The binder covered a largely helical surface of a DUF1893 domain-containing protein from Entotheonella, where aromatic and aliphatic side chains lay among charged residues and a few loops. All the structures and binding effects I describe here came from computation, and none from measurement.

The target sequence, possibly one domain of the full protein, was: MNESTLTMLRDGVPIFTSYGNWLHPLFELEDYLAEHPVQPEHLVLQDKIIGKAAALLINRLEFRTVKVGILSRPGEVVLKSHGIDYTYGQIVTWQDTYRKLALNYDRLPEIRKGGHV

The starting design, a 92-residue minibinder, was: MSFSSEEVKIAFNVLQVIWDEIVSFSKEDIRRVVEVFEGGEDDDEKMLEGFRKVAEEVGKGFLYEMLRNPVVLEVFKRYAPRLMRLLRDLVN

A model of the two together, with the target as the first chain:
């Protein structure tokens, strides 16, 4: 059973759910919002992992309440600076966020080296 | 070329890392990245070389190595308008 990565709730009821990759669910949500007359400032967004870029996009989409699984410190700065109400399960430093994501980098095809000359 | 859903998921995670770094650049360096990507829309090698220069000048050359991966580059090109809009918002 796949766990969702992003859910948007109206009064505790999911009205949008995505299982996509980190930023991809937010792009799908942007499309949904363009097609549906909902007001993000009155909704709750649940997102599994929020970094700085995701936090900037969440603000641009006008969300005012987010519940985060793993939140980076730079992401928290963005949420705070824009007055977004948030909670989180874990908070991580910038480097911990990149280490988790970068560990999967070597599984891509044709990744051969990080050689420098 | 067709990539597996797992490869695409990994590529999105890699792009998240790249964008989290770029959005932390100075406003001037973000503008340079935007100019590189918009100026290189039809020429991957030109775009990648321009990005390499900016990334190396800010001490983050590994971002170029990540972006040049074929799977990462394919996903970037698929979602470029939205990824670029995020950067343009920061410099306007």

The binder met the target mainly through helix 1 (contacts from Glu6 to Ser24) and helix 5 (Val71 to Leu90), with some help from helix 4. A script chose the changes, and each candidate was built on and compared with the best design so far, which I call the incumbent.

For K9D, in helix 1, the affinity prediction was essentially no departure from the incumbent. The binder's Lys9 had rested against the target's Asn21, and aspartate kept that contact while adding a backbone hydrogen bond. Since reversing the charge made so little difference, the lysine's charge probably mattered little. The starting design stayed.

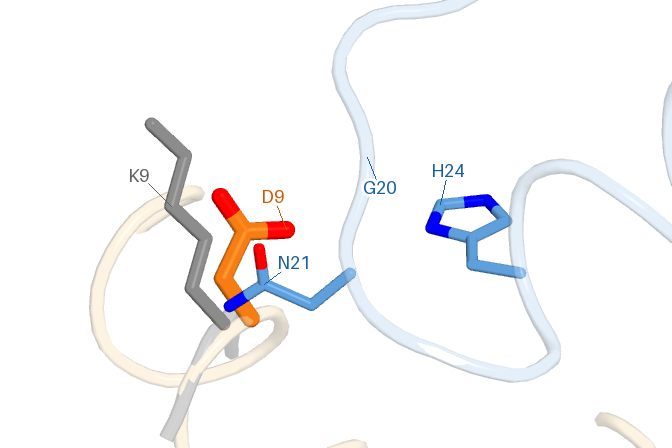
K9D near the target's Gly20, Asn21 and His24, with the old side chain gray, the new one orange and target residues blue, as in all the close-ups. Each close-up shows one of several predicted models, with close polar atoms joined by dashes; a bond that most other predictions lack is treated as absent in the text.

Together, W19F, S24M and L86W were predicted to be binding-neutral. In helix 1, Phe19 leaned on the target's Trp22, where tryptophan had only grazed Ala53. Met24 gave up serine's hydrogen bond to the target's Lys52 for nonpolar contact with Lys52 and Trp94. In helix 5, Trp86 touched the target's Ala53 and Leu57, as leucine had. Gains and losses may have cancelled, and nothing was kept.

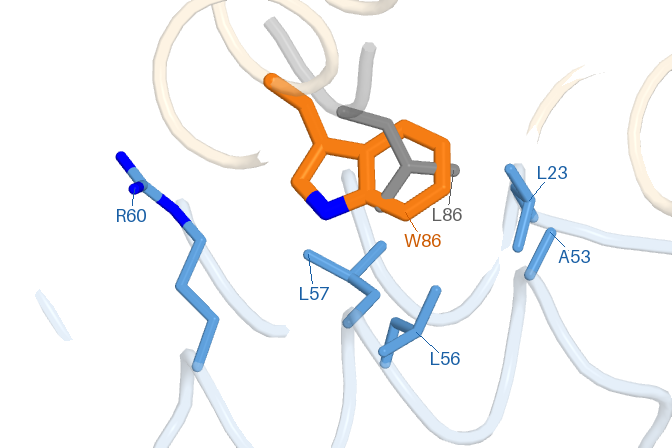
L86W among the target's Leu23, Ala53, Leu56, Leu57 and Arg60.

Where E7L, D89N and L90K were made, predicted affinity fell steeply. No reliable pose emerged, so only the old contacts offered clues. The binder's Glu7 had touched the target's Pro109, Asp89 had formed a salt bridge with Arg60, and Leu90 had sat against Leu56. Removing an acid while adding a lysine near that arginine could have been unfavorable, though no single change could be blamed.

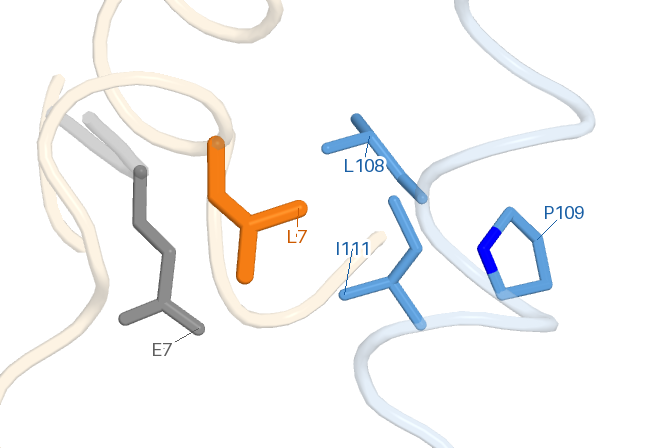
E7L with the target's Leu108, Pro109 and Ile111.

With V17A, Y79N and L83F in place, the target was predicted to be engaged less well than by the incumbent. The smaller Ala17 still reached the target's Leu101 but lost Tyr98. In helix 5, Asn79 made no lasting contact, whereas tyrosine had hydrogen-bonded to the target's His24 and lain against Phe27. Phe83 retained leucine's contact with Phe27. The two shortened side chains plausibly left aromatic surface uncovered.

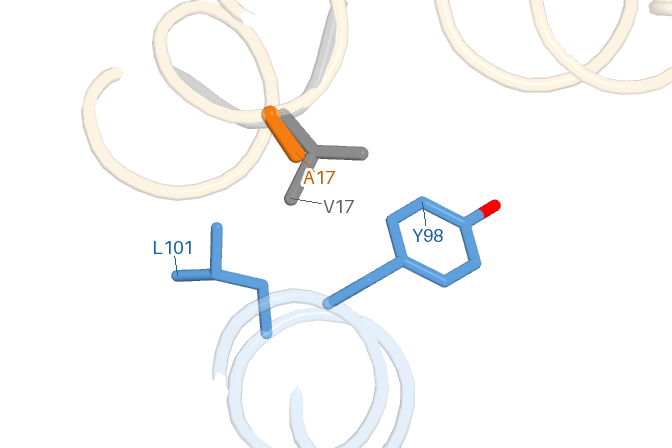
V17A beside the target's Tyr98 and Leu101.

For K9S with Q16F, the predicted affinity was about that of the incumbent. Ser9 let go of the target's Asn21, while Phe16 extended glutamine's contact with Trp22 to the loop at Ile49, Ile50 and Gly51. A ring suited those nonpolar neighbors in principle, but the binder's Ile10 and Phe12 lost contacts elsewhere, perhaps offsetting it. Neither change was carried forward.

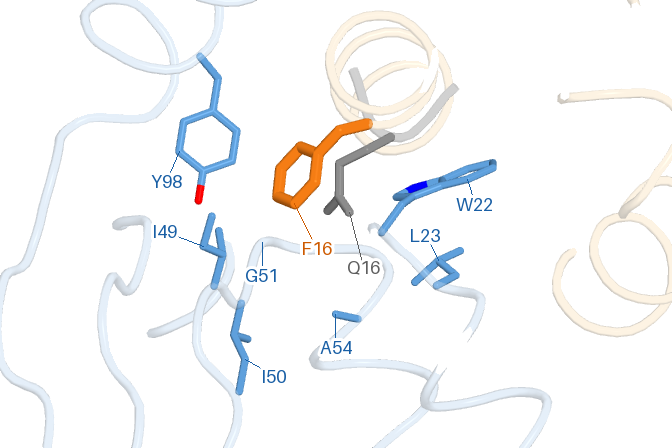
Q16F with the target's Trp22, Ile49, Ile50 and Gly51 among its neighbors.

E7D was a predicted gain for binding. Shortening this helix 1 acid by one carbon moved its contact from the target's Pro109 to Leu108. Farther along, the binder's Asp20 gained a hydrogen bond to the backbone of the target's Lys52, although Glu6 lost its salt bridge with Arg107. A subtle reseating of the helix may have been responsible, but the contacts did not settle it. This became the incumbent.

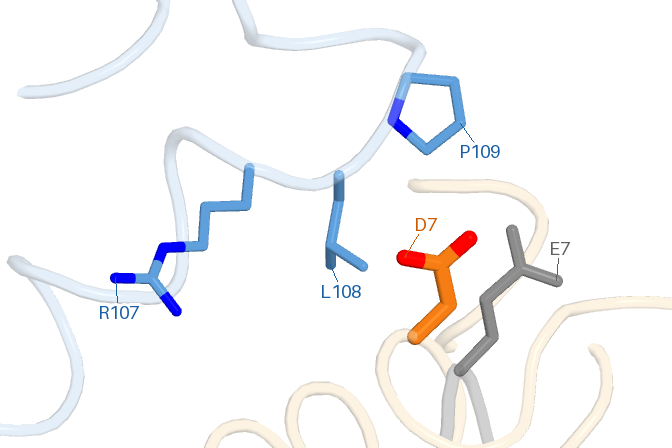
E7D next to the target's Arg107, Leu108 and Pro109.

Where N13Q and L83F were made, modelled affinity slipped. Gln13 traded asparagine's contact with the target's Leu101 for contact with Trp22 and a hydrogen bond to Asn104. The binder's Leu83 had fitted against both Trp22 and Phe27 of the target, but phenylalanine only brushed Phe27. The rigid ring may have fitted that space less well, and the new hydrogen bond did not rescue the pair.

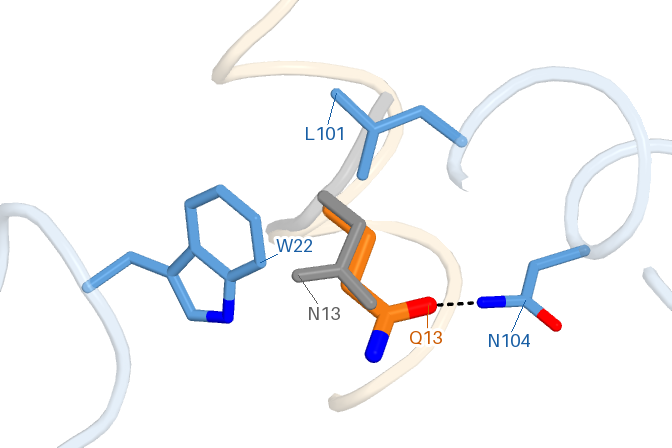
N13Q amid the target's Trp22, Leu101 and Asn104.

With V14N and P70A in place, the target was computed to be engaged about as well as by the incumbent. Asn14 stayed against the target's Tyr105 despite being more polar than valine. In helix 5, Ala70 touched the target's Ile111, where proline had touched Glu110. Both positions seemed to have some latitude, but the incumbent stood.

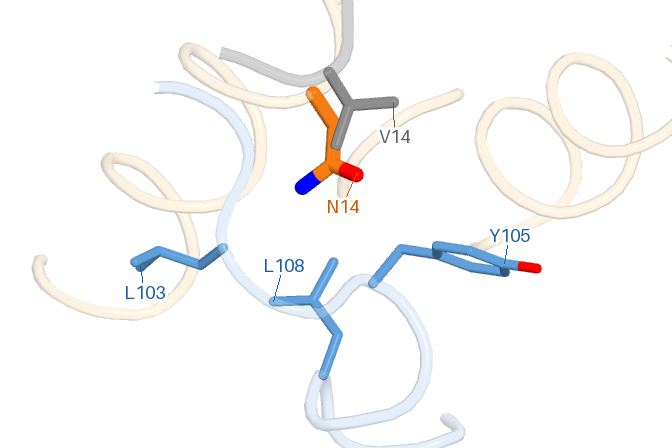
V14N with the target's Leu103, Tyr105 and Leu108.

For I10F, V14I and V17F together, the affinity prediction was a large decline from the incumbent. All three enlarged hydrophobic side chains on helix 1. Phe10 added the target's Leu101 and Tyr105 to its partners, Ile14 added Leu101, and Phe17 kept Tyr98 and Leu101 but lost Trp94. Meanwhile the binder's Asp20 and Glu21 lost hydrogen bonds to the Lys52 backbone and Trp94, respectively. I suspect that crowding around Leu101 disturbed the helix's fit.

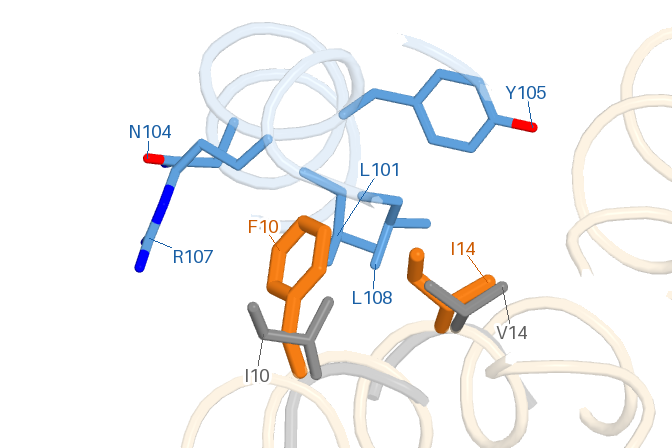
I10F and V14I facing the target's Leu101, Asn104, Tyr105, Arg107 and Leu108.

R82I, on its own, was a large predicted loss for binding. From helix 5, the binder's Arg82 had lain along the target's Phe27, hydrogen-bonded to its backbone and formed salt bridges with Glu30 and Asp31. Isoleucine touched His24 and Phe27 but could supply none of the polar interactions. This acidic patch apparently needed arginine's reach and positive charge.

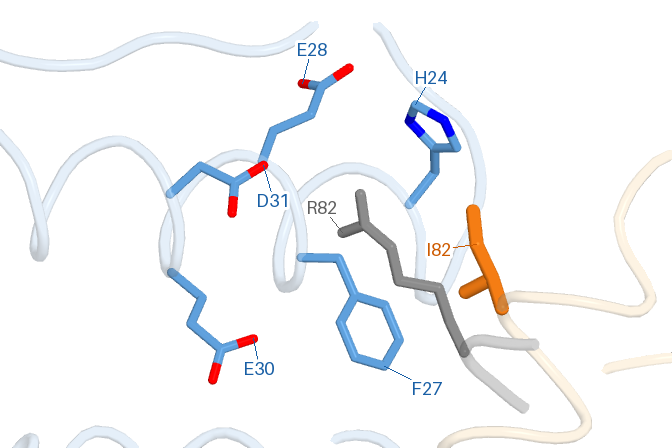
R82I by the target's His24, Phe27, Glu30 and Asp31.

Where L15I and D89W were made, predicted affinity dropped sharply. Ile15 preserved leucine's contact with the target's Trp22. Trp89 lay against the target's Leu57 and Arg60 but could not replace aspartate's salt bridge to Arg60, and the binder's Tyr79 also lost its hydrogen bond to His24. The missing charge pair was my leading suspect, though it was not tested alone.

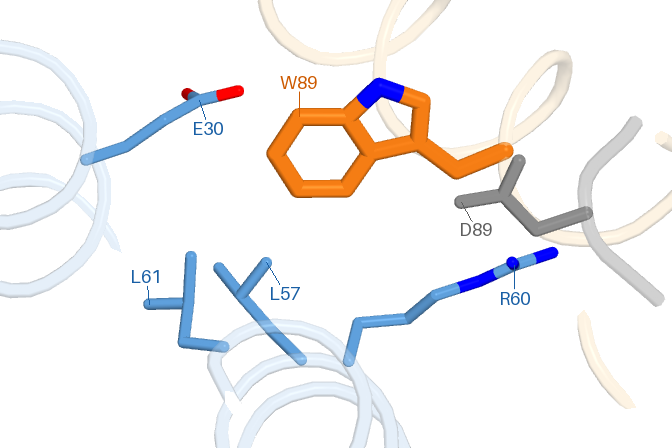
D89W near the target's Glu30, Leu57, Arg60 and Leu61.

With D20L, R82V and L90W in place, the target was predicted to be engaged far worse than by the incumbent. The binder's Asp20 had accepted hydrogen bonds from the backbone of the target's Lys52 and Ala53, which a leucine side chain cannot do. The pose shifted, leaving Leu20 just skimming the target's Gln95. Val82 kept contact with Phe27 but lost arginine's polar bonds, while Trp90 spread from Leu56 onto Lys52 and Ala53. Extra hydrophobic contact seemed a poor substitute for the polar anchors.

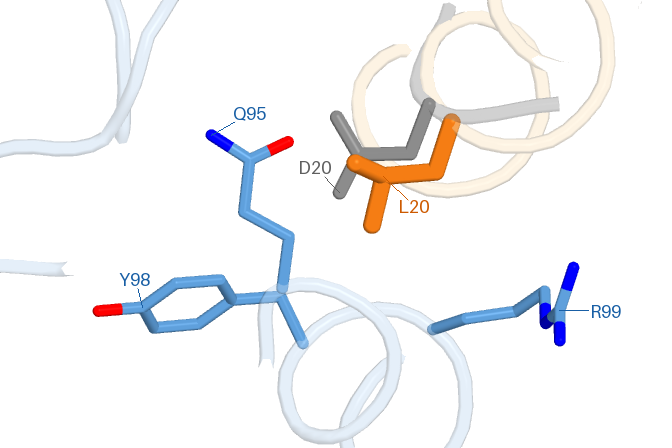
D20L, with the old binder laid onto the new pose, near the target's Gln95, Tyr98 and Arg99.

For F62I with R85Q, the affinity prediction was a decline from the incumbent. In helix 4, Ile62 largely withdrew from the target's Tyr98, which phenylalanine had touched. In helix 5, Gln85 lost arginine's salt bridge to the target's Glu30. It also removed a positive charge from beside the target's Arg60, but any relief from repulsion apparently did not cover the losses.

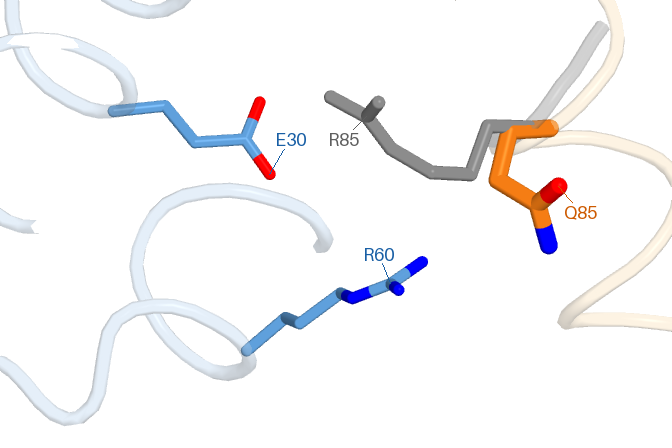
R85Q with the target's Glu30 and Arg60.

D20G with Y79K was a heavy predicted loss for binding, and the complex could not be modelled with confidence. Glycine removed the carboxylate that had gripped the target's backbone at Lys52 and Ala53, and it also tends to destabilize helices. Lysine removed the ring that had met the target's His24 and Phe27. Either could have contributed.

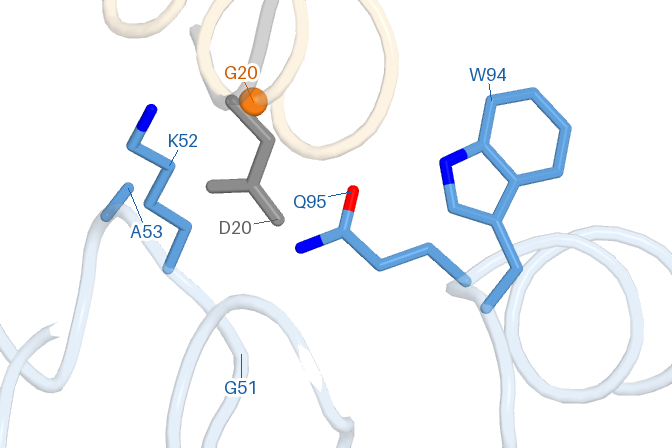
D20G with the target's Gly51, Lys52, Ala53, Trp94 and Gln95.

Where E21R, Y79K and L83F were made, expected affinity fell a long way. Arg21 still touched the target's Trp94 but lacked glutamate's hydrogen bond to it. Lys79 scarcely reached the target's His24, and Phe83 kept Phe27 but lost Trp22. Every candidate with Phe83 or a replacement for Tyr79 had fared worse in the predictions, though always with other changes present.

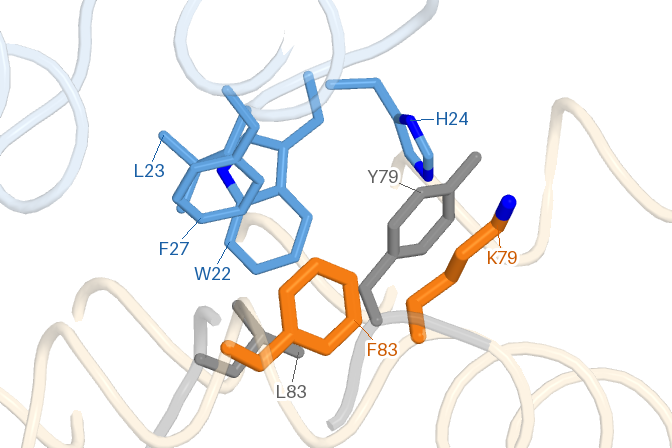
L83F and Y79K opposite the target's Trp22, Leu23, His24 and Phe27.

With I10L, R85Y and D89N in place, the target was modelled as engaged much less well than by the incumbent. Leu10 kept isoleucine's partners, the target's Asn104 and Leu108. Tyr85 lost the salt bridge to the target's Glu30, and Asn89 offered Arg60 a neutral hydrogen bond in place of a salt bridge. As before, the decline coincided with losing charge pairs on helix 5.

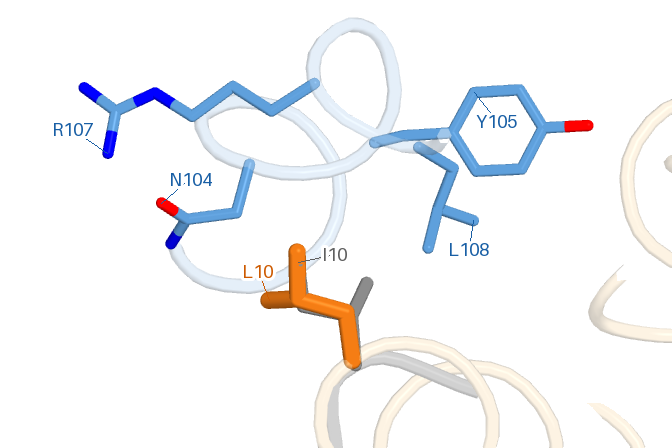
I10L beside the target's Asn104, Tyr105, Arg107 and Leu108.

For E65F, the predicted affinity was lower than the incumbent's. This helix 4 position hydrogen-bonded to the target's Tyr105 through its own backbone, and that bond survived. The ring found no new partner, so the contacts did not explain the decline well. An exposed hydrophobe replacing a soluble acid was one possibility.

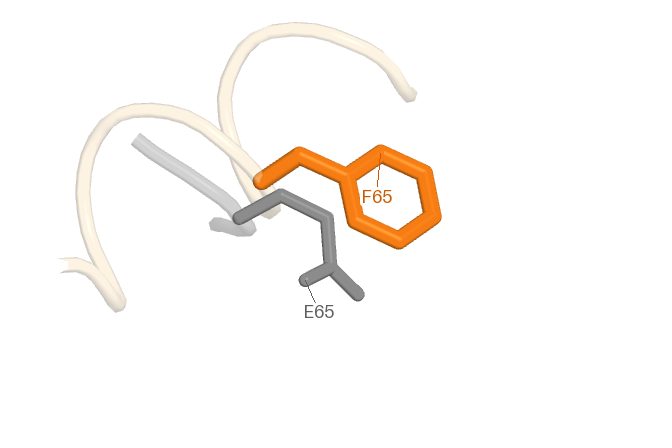
E65F, with no target residue close enough to be drawn.

F12Y with W19F was a predicted gain for binding. Both helix 1 rings kept their partners, Tyr12 meeting the target's Asn21 and Trp22, and Phe19 meeting Trp22. The binder's Val14 and Met66 also gained contact with the target's Leu101, while Asn13 lost it, so the benefit may have come from a better overall fit. W19F had appeared earlier in a neutral combination, and neither change was isolated. Both joined E7D in the new incumbent.

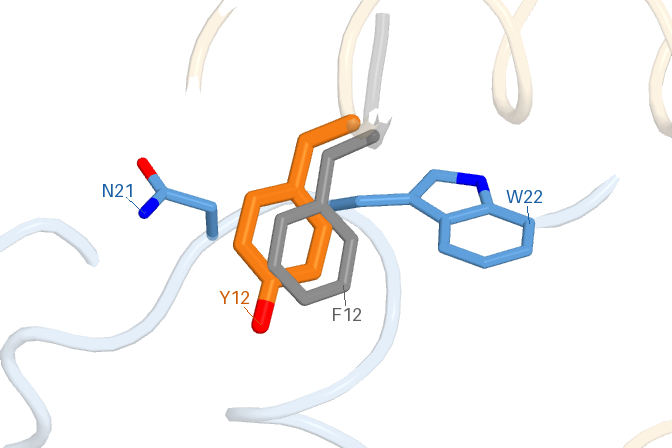
F12Y against the target's Asn21 and Trp22.

Where N13K, V58A and L86Y were made, predicted affinity climbed. Lys13 settled against the target's Asn104, which asparagine had hardly reached. Position 58, in helix 3, had no persistent target contact before or after. Tyr86 turned leucine's glancing contacts into firm ones with the target's Ala53 and Leu57, added Phe27, and hydrogen-bonded to the Ala53 backbone. That bond, which Trp86 had not made, offered an attractive explanation, but the credit belonged to the set. All three were kept.

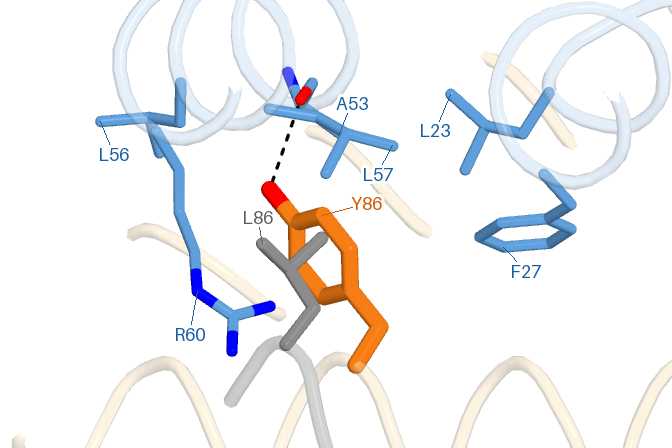
L86Y among the target's Leu23, Phe27, Ala53, Leu56, Leu57 and Arg60.

That candidate was the best overall, carrying E7D, F12Y, N13K, W19F, V58A and L86Y. It was predicted to bind far better than the starting design, with a confidently modelled interface.

Its sequence was: MSFSSEDVKIAYKVLQVIFDEIVSFSKEDIRRVVEVFEGGEDDDEKMLEGFRKVAEEAGKGFLYEMLRNPVVLEVFKRYAPRLMRYLRDLVN

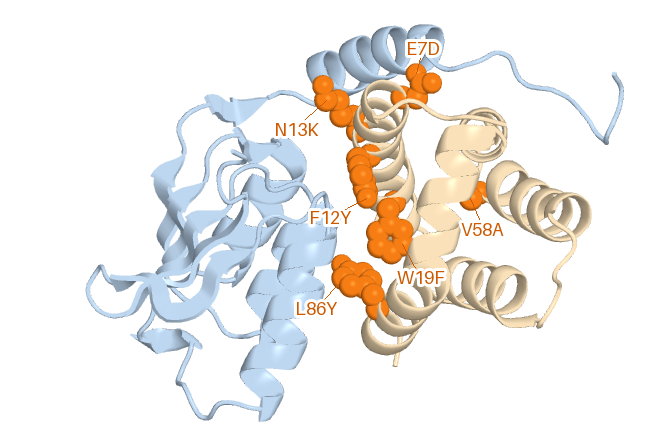
The final complex, with the target pale blue, the binder pale orange and side chains that differ from the start shown as orange spheres.

Taken together, the predictions favored a binder with well-placed polar anchors around a snug nonpolar center. The clearest need was arginine at binder position 82, serving the target's Glu30, Asp31 and Phe27 backbone. Combined changes also pointed to aspartate at 20 for the Lys52 and Ala53 backbone, aspartate at 89 for Arg60 and, more tentatively, arginine at 85 near Glu30.

Between the anchors, the predictions favored modest hydrophobes at binder positions 10, 14 and 17, along the target's Leu101 to Leu108 stretch, though 14 tolerated asparagine. Around the target's Trp22, His24 and Phe27, the best design used Tyr12, Phe19, Tyr79 and Leu83. Its Tyr86 combined nonpolar contact with a bond to the target's backbone, its Lys13 reached Asn104, and the shorter acid was preferred at position 7. The moves to avoid, on these predictions, were trading the anchors for hydrophobic or neutral residues, enlarging positions 10, 14 and 17 together, replacing Glu65 with a ring and, with less certainty, replacing Tyr79 or putting phenylalanine at 83.